The target is a DUF7674 domain-containing protein from Deminuibacter soli.

Target sequence: MNQYEVPALLADELPAIGAELKMVKSFGNVLGSVRIFTEYTNKMVAIHQLEMVKHCMCLAEQLYVKGNNLTRNAIENVFVYAISSMRCCCSKGEWQHIQSQMPVTLHSLYVQQVLKSGL

Starting binder sequence: NDEDDIKDELIDILFNLFYKKFPDKEGKIEIELEDGDIIEYEIPKKSFRLIYEIMSSLSVKELIKLIKKLLQ

A model of the two together, with the target as the first chain:
Amino acid sequence: MNQYEVPALLADELPAIGAELKMVKSFGNVLGSVRIFTEYTNKMVAIHQLEMVKHCMCLAEQLYVKGNNLTRNAIENVFVYAISSMRCCCSKGEWQHIQSQMPVTLHSLYVQQVLKSGL
Amino acid sequence: NDEDDIKDELIDILFNLFYKKFPDKEGKIEIELEDGDIIEYEIPKKSFRLIYEIMSSLSVKELIKLIKKLLQ
């Protein structure tokens, strides 16, 4: 998956941010695309749209597994890094549900980040 | 308080790691205590309540060691 396919996939799967993604797509801005995607995911958590949050977690997994090094770095350093903020917006029940719906690779990245944060 | 919040996050992580690693299987876990002792528990399929009680009795350090072992 090259740098132009990332914003295309996100726009196809998340029409609500399609206009914002088109603004960065022509320059192959994977980092900018992942930032827009992460902000959208945060909004969906804040308004308790848990089915969309699940969809966003699955998309993040797909980008990480199928992406190049630039995309994997963006997912780790932007999307996964933001997961702590998502947890803070949730009740215990909501967070347990969201975490249970995370695909395996994404969940492993989240856990590694928690362990590295100086617990 | 802060320590209880940290333990809650670690326990939630452990539950999710168990279900992802052992979705329909029985298994054994080894828990290293702070004094270096190792205890072993058999995990019956679908019996996560016992695991929760064991995890709640562990320290933050013990929980972290168990999480790292499950990530291997």

All structures and binding effects described here are model predictions, and experiments might show something different.

## Mutant 1

What does I6Q+D8E+L71M do to the starting design?

Result: Predicted affinity rises, and this mutant becomes the template, the design that further mutations build on. The starting binder has no reliable placement on the target. Now Glu8 in binder helix 1 forms a salt bridge with target Lys92, Met71 in helix 3 rests against target Ser108 and Val111, and Gln6 grazes target Ser117 and Gly118. A charge pair and a flexible nonpolar contact may together settle the binder, but their contributions cannot be separated.

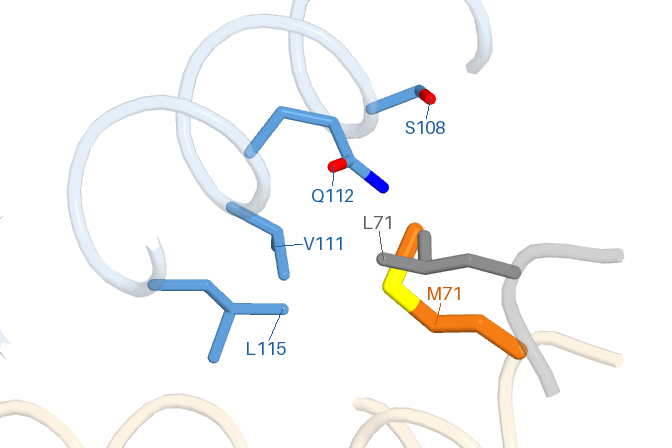
L71M beside target Ser108, Val111, Gln112 and Leu115, with the old side chain gray, the new one orange and target residues blue. The close-ups each come from a single predicted structure, whose polar contacts are dashed; the text counts only contacts that most of the models share.

## Mutant 2

How does I13L, a swap between isomers in helix 1, fare?

Result: It is expected to reduce affinity sharply. Binder Ile13 nestles against target Tyr110, Val111 and Val114, whereas with leucine the binder cannot be placed with confidence. Both residues are hydrophobic, so this patch probably needs isoleucine's shape, which branches closer to the backbone.

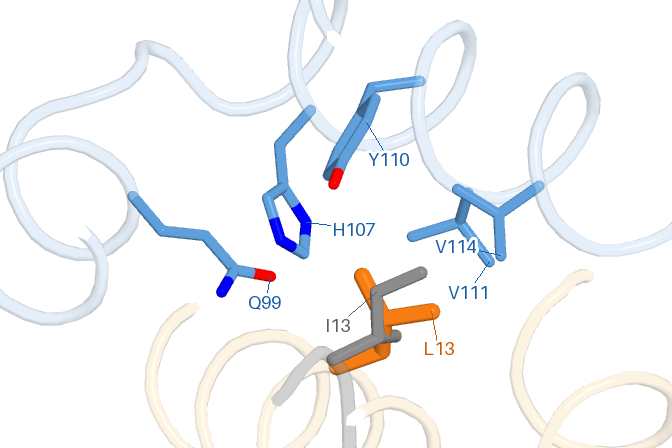
I13L near target Tyr110, Val111 and Val114.

## Mutant 3

What happens with L17N+K20Q, farther along helix 1?

Result: The pair is strongly disfavored by the calculation. In the template, Leu17 lies against target His107, and Lys20 skims target Gln99, Ser100, Met102 and His107. The mutant has no dependable bound arrangement. Losing nonpolar surface beside His107 may matter, though either mutation could be responsible.

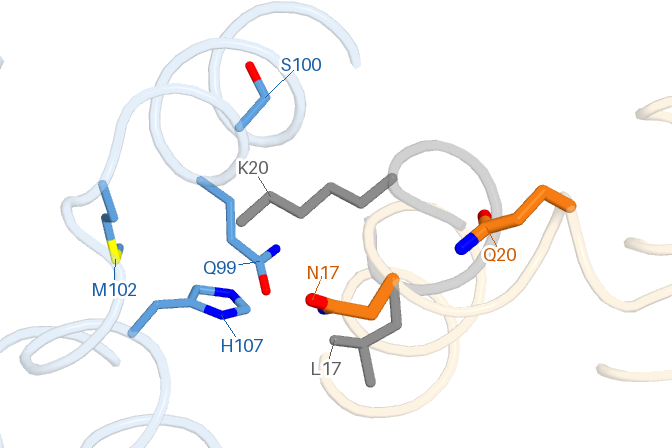
L17N+K20Q near target Gln99, Ser100, Met102 and His107.

## Mutant 4

What is the effect of I64K in helix 3?

Result: It is expected to enhance affinity, and it joins the template. Binder Ile64 sits against target Leu115 and Gly118. Lysine keeps the Leu115 contact and adds hydrogen bonds to the target backbone at Leu115 and Ser117. It likely suits this helix-to-loop junction because its carbon chain can pack while its amine reaches exposed carbonyls. The gain comes even though binder Leu17 loses its packing with target His107.

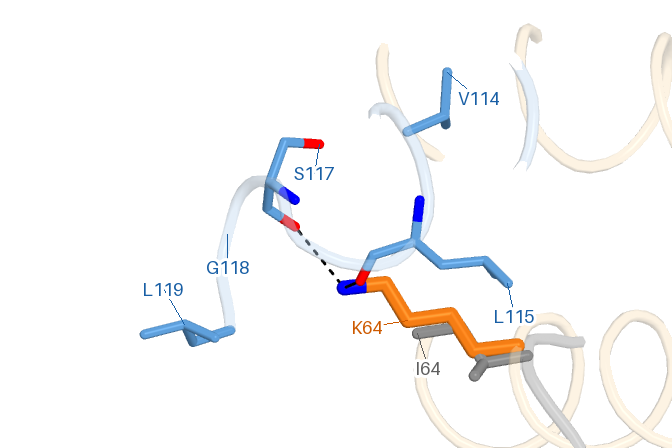
I64K beside target Leu115, Ser117 and Gly118.

## Mutant 5

What comes of V60I, also in helix 3?

Result: Predicted affinity is essentially unchanged, and the template keeps Val60. Neither side chain makes lasting contact with the target, so the extra carbon appears to have nothing to engage.

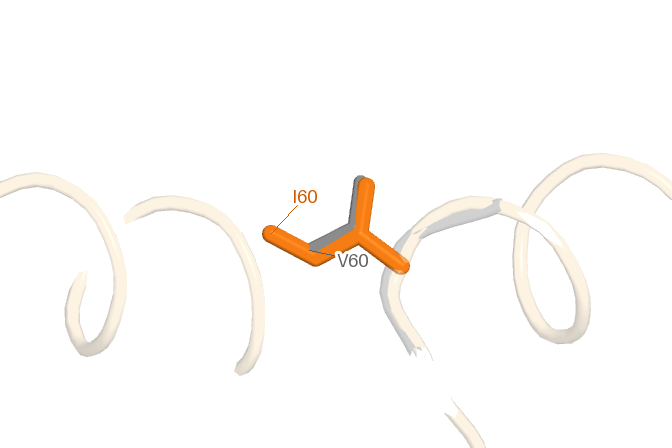
V60I, with no target residue close enough to draw.

## Mutant 6

How does the design respond to E9A in helix 1?

Result: Predicted affinity falls. Binder Glu9 hydrogen-bonds to target Ser84 and Tyr110 and lies against Arg87, Tyr110 and Val114. Alanine retains only the Arg87 contact, and a new backbone hydrogen bond between binder Asp5 and target Arg87 does not compensate. Glutamate's reach and its ability to accept hydrogen bonds from hydroxyl groups both seem useful here.

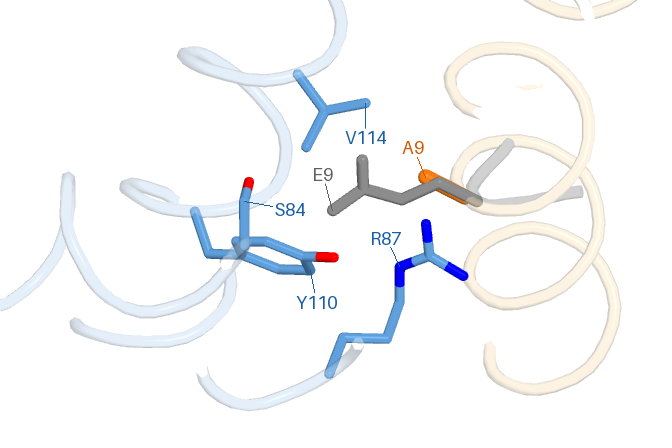
E9A facing target Ser84, Arg87, Tyr110 and Val114.

## Mutant 7

What follows from E8Q+E9M, which neutralizes adjacent acids?

Result: This mutant is expected to be a much weaker binder. Gln8 gives up the salt bridge to target Lys92 and only brushes target Arg87. Met9 still meets target Arg87 and Val114 but lacks the hydrogen bonds to Ser84 and Tyr110.

Elsewhere, binder Asp12 loses its salt bridge to target Lys92, Gln6 trades a hydrogen bond to the backbone of target Ser117 for packing against Leu119, and Leu17 regains target His107. The added packing seems a poor substitute for the polar network.

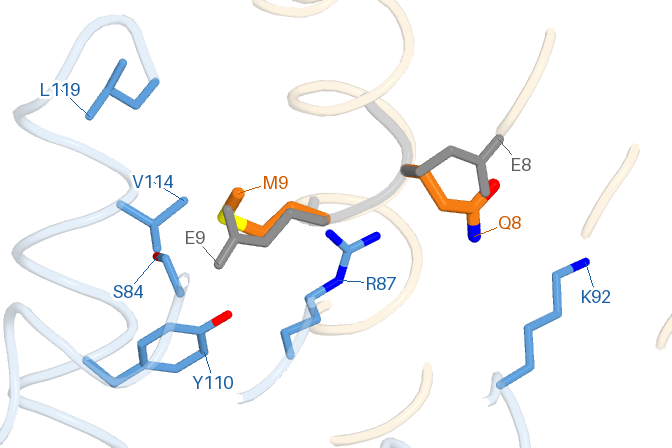
E8Q+E9M near target Ser84, Arg87, Lys92 and Tyr110.

## Mutant 8

What does D35N do in a binder loop?

Result: The calculation finds little difference, so Asp35 stays. Neither the acid nor the amide engages the target steadily, which fits a neutral outcome.

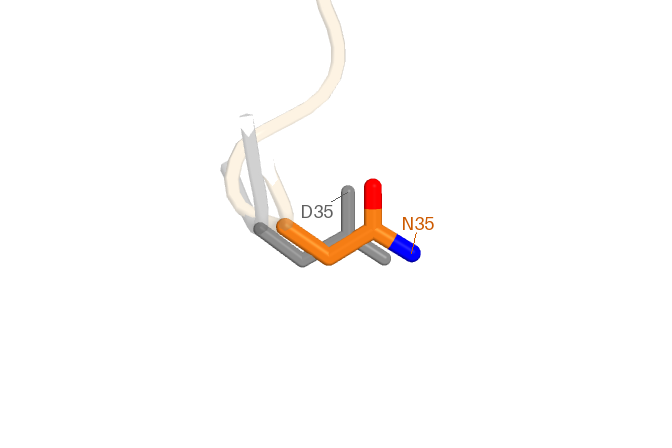
D35N, with no target residue within drawing range.

## Mutant 9

How does Q6M+F15Y+K20N, spread along helix 1, compare with the template?

Result: It is favored by the calculation, and all three mutations carry forward. Binder Met6 packs against target Ser117, replacing glutamine's hydrogen bond to that residue's backbone. Tyr15 settles onto target Gln96, which phenylalanine only grazes. Asn20 rests on target Ser100, in place of lysine's faint contacts with Gln99 and His107. Closer packing along the helix may explain the gain, but no single mutation can be credited.

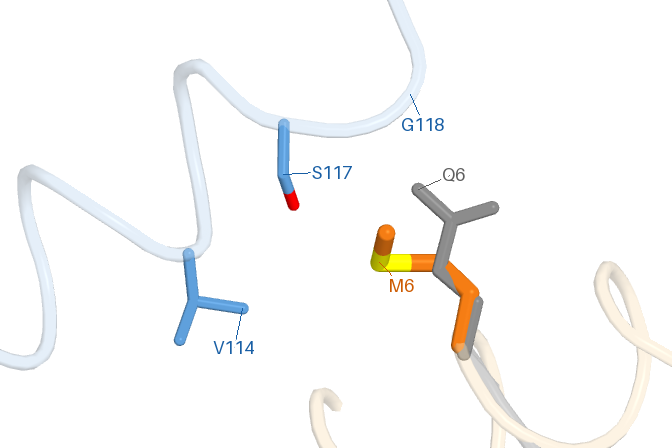
Q6M beside target Val114, Ser117 and Gly118.

## Mutant 10

What happens when E9N+L17E+I67K alters helices 1 and 3 together?

Result: Predicted affinity falls steeply, and no convincing complex emerges. In the template, Glu9 hydrogen-bonds to target Ser84 and Tyr110, Leu17 brushes target His107, and Ile67 leans on target Leu115. Shortening the first and charging the other two could disturb polar and hydrophobic contacts at once.

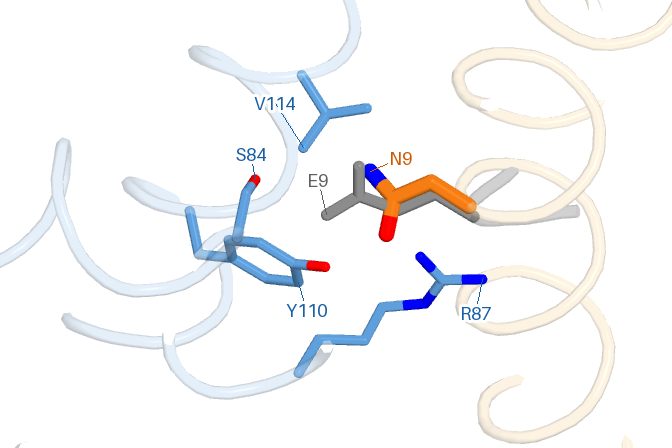
E9N laid onto the template's pose, near target Ser84, Arg87, Tyr110 and Val114.

## Mutant 11

What is the outcome of N1S+N16S?

Result: The mutant is expected to be a stronger binder and becomes the template. Binder position 1 has no stable target contact in either form, and Ser16 in helix 1 lies against target Gln99 just as asparagine does. Binder Glu8 gains a salt bridge to target Arg87, so the benefit may be indirect. Contacts at the mutated positions do not explain it.

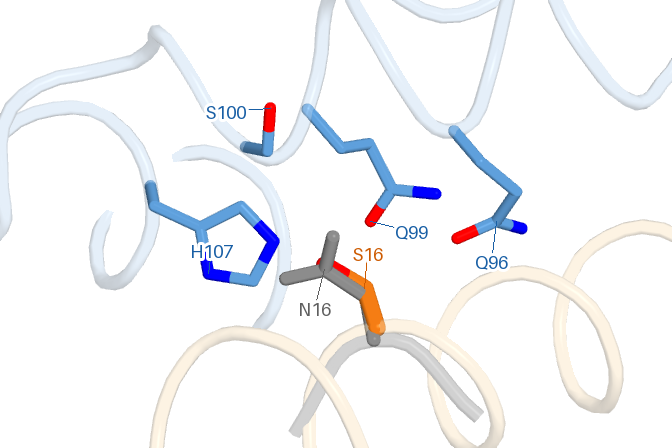
N16S near target Gln96, Gln99, Ser100 and His107.

## Mutant 12

How does D37K+K46L, in the binder's second strand and a loop, turn out?

Result: The pair is expected to reduce affinity. Neither position holds a target contact before or after. However, binder Glu8 loses its salt bridge to target Arg87, and binder Phe48 no longer packs against target Lys92. The mutations may shift how the scaffold presents these residues.

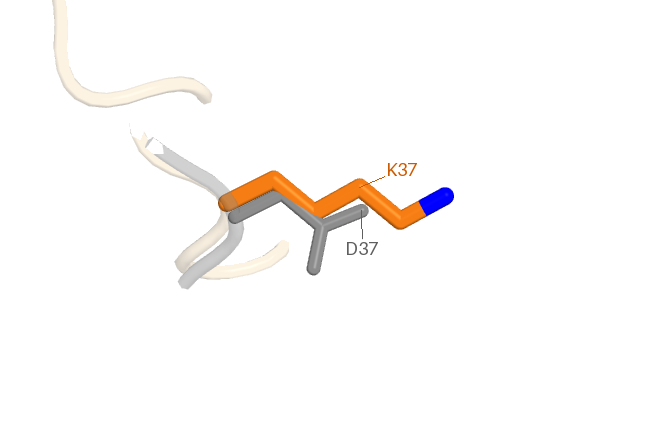
D37K, with no target residue near enough to show.

## Mutant 13

What does the calculation make of E9Q+K68R?

Result: It is disfavored. Binder Gln9 keeps the packing with target Arg87 and Val114 and the hydrogen bond to Tyr110, but loses the one to Ser84. In helix 3, Arg68 only skims target Leu115, against which Lys68 packs.

Binder Leu17 gains packing with target His107, but Met6 and Phe48 lose theirs with target Ser117 and Lys92, respectively, and Asp12 loses a backbone hydrogen bond to target Gln96. Even these conservative mutations appear to loosen the wider interface.

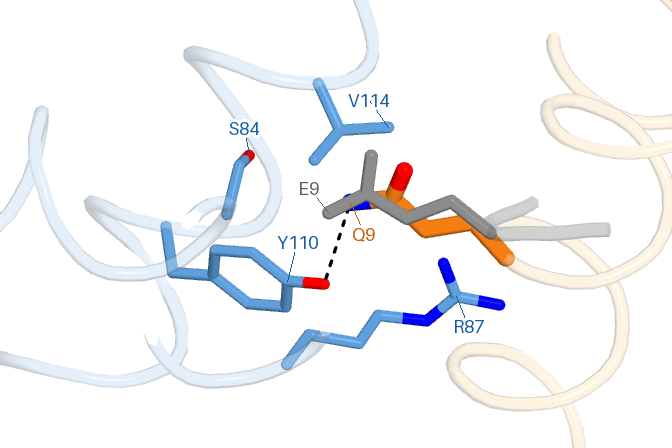
E9Q beside target Ser84, Arg87, Tyr110 and Val114.

## Mutant 14

Where does E9D+K21S+Y52Q leave the design?

Result: Predicted affinity drops far below the template's. Binder Asp9 forms a salt bridge with target Arg87 but misses Ser84 and Tyr110, probably because it is too short. Ser21 loses lysine's hydrogen bonds to the backbone of target Gln99 and Met102, along with its packing against His107. In helix 2, Gln52 merely grazes target Gln96, whereas tyrosine hydrogen-bonds to and packs against target Lys92. Binder Asp12, Asn20 and Phe48 also lose contacts, so the blame cannot be assigned to one site.

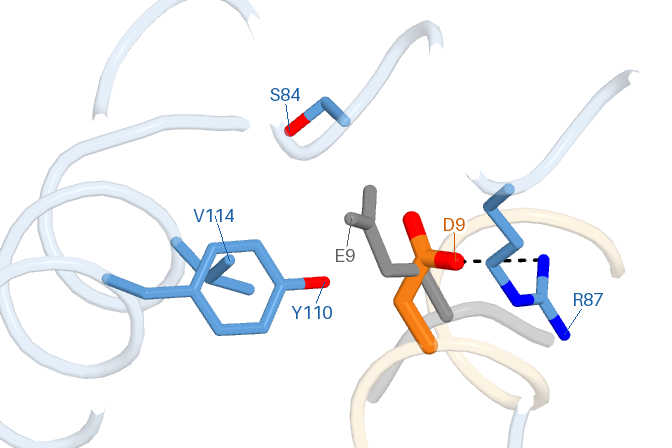
E9D near target Ser84, Arg87, Tyr110 and Val114.

## Mutant 15

What if helix 1 becomes more hydrophobic through E9L+Y15F?

Result: The mutant is expected to bind far more weakly. Binder Leu9 preserves packing with target Arg87 and Val114, but its side chain cannot hydrogen-bond, and Phe15 hardly reaches target Gln96. The salt bridges from binder Glu8 to target Arg87 and from binder Asp12 to target Lys92 also disappear, as does Asp12's packing with target Trp95. Nonpolar bulk seems unable to sustain this network.

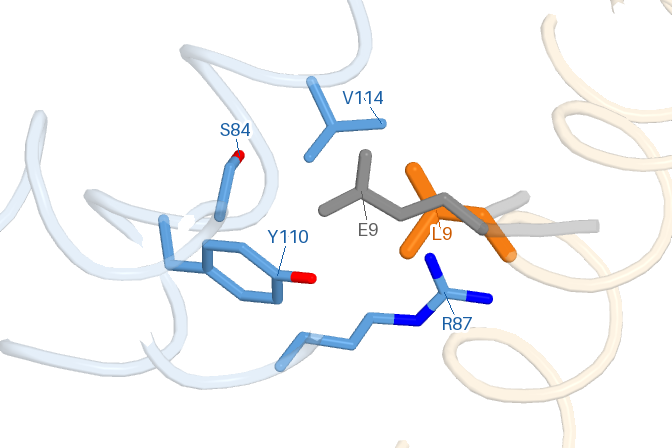
E9L facing target Ser84, Arg87, Tyr110 and Val114.

## Mutant 16

How does E9P+L10I+Y15Q fare?

Result: It is heavily disfavored by the calculation, and the binder's position becomes uncertain. In the template, Glu9 bonds to target Ser84 and Tyr110, Leu10 lightly touches target Val114 and Leu115, and Tyr15 rests on target Gln96. Proline removes the carboxylate and may distort helix 1, although the other mutations could contribute.

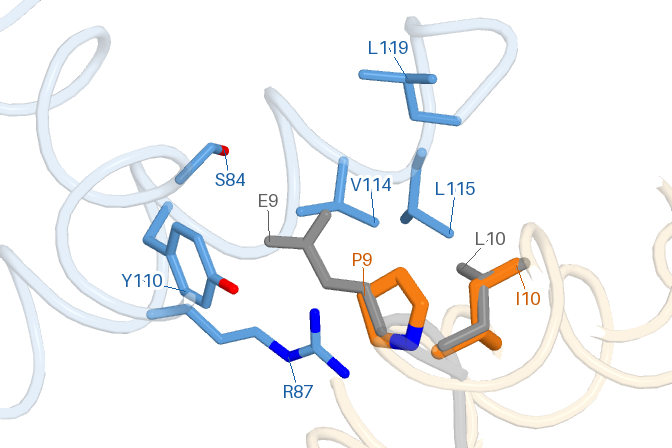
E9P+L10I near target Ser84, Arg87, Tyr110, Val114 and Leu115.

## Mutant 17

What is the effect of E8D+E9Q?

Result: Predicted affinity falls. The shorter binder Asp8 only brushes target Arg87, losing the salt bridges to Arg87 and Lys92. Binder Gln9 this time keeps the hydrogen bonds to both target Ser84 and Tyr110, along with its packing. Binder Phe48 loses packing with target Lys92, while Leu17 gains it with target His107. Lost reach at position 8 is a plausible cause, but the missing charge at position 9 may also count.

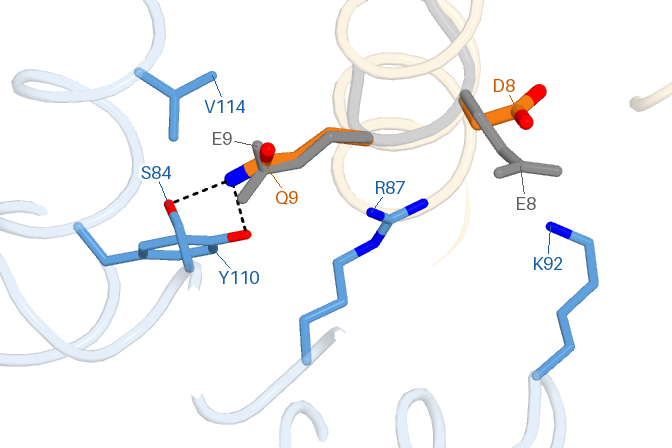
E8D+E9Q beside target Ser84, Arg87, Lys92 and Tyr110.

## Mutant 18

What comes of L10T+D12W in helix 1?

Result: The pair is expected to reduce affinity greatly. Binder Asp12 forms salt bridges with target Arg87 and Lys92, lies against Trp95 and makes backbone hydrogen bonds with Gln96 and Gln99. Tryptophan offers only packing, against target Lys92, Trp95 and Gln96. Binder Thr10, like leucine, makes marginal contact.

Nearby contacts rearrange: binder Glu9 gains a salt bridge to target Arg87, for example, while Glu8 loses its own. Removing the acid at position 12 is the likelier cause, though it is not tested alone.

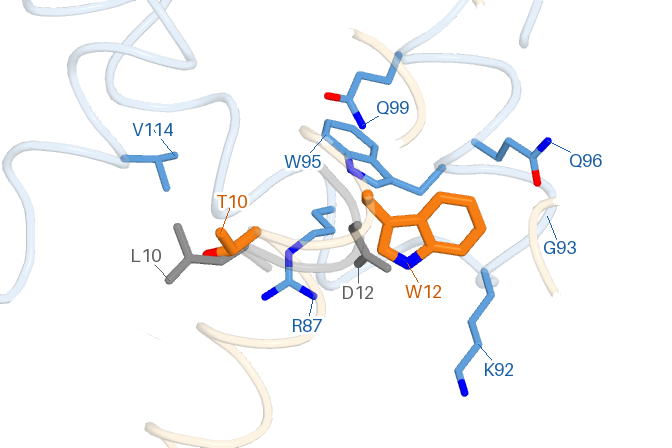
L10T+D12W near target Arg87, Lys92, Trp95, Gln96 and Val114.

## The resulting design

Mutant 11 is the best overall and is expected to be a far stronger binder than the starting design, with a confidently predicted interface. Relative to the start, it carries N1S+I6M+D8E+F15Y+N16S+K20N+I64K+L71M.

Final binder sequence: SDEDDMKEELIDILYSLFYNKFPDKEGKIEIELEDGDIIEYEIPKKSFRLIYEIMSSLSVKELKKLIKKLMQ

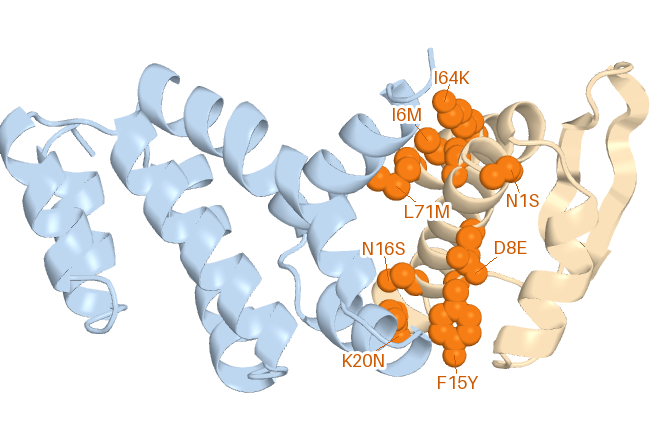
The whole final complex, with the target pale blue, the binder pale orange and side chains that differ from the start as orange spheres.

## What does this target want from a binder?

The predictions favor an acidic face on binder helix 1. Glu8 and Asp12 pair with target Arg87 and Lys92, while Glu9 reaches target Ser84 and Tyr110. Every mutant that replaces Glu9 is disfavored, though only E9A tests the position alone. Beside these acids, binder position 13 favors isoleucine over leucine against target Tyr110, Val111 and Val114.

On helix 3, the predictions favor Lys64, which combines packing against target Leu115 with hydrogen bonds to the target backbone. Binder Ile67 and Lys68 also cover Leu115, and Met71 meets target Ser108 and Val111. Further support comes from the long binder Lys21, which reaches the backbone of target Gln99 and Met102, and from the aromatic binder Tyr15, Phe48 and Tyr52 around target Lys92 and Gln96. Binder Met6, Ser16 and Asn20 add packing. Apart from Lys64, these residues are not tested individually.

The calculations argue against shortening or neutralizing the interface acids, trading their polar bonds for hydrophobic bulk, or putting proline in helix 1. Mutations away from the interface also need care: V60I and D35N make little difference, but D37K+K46L lowers predicted affinity with no steady target contact at either position.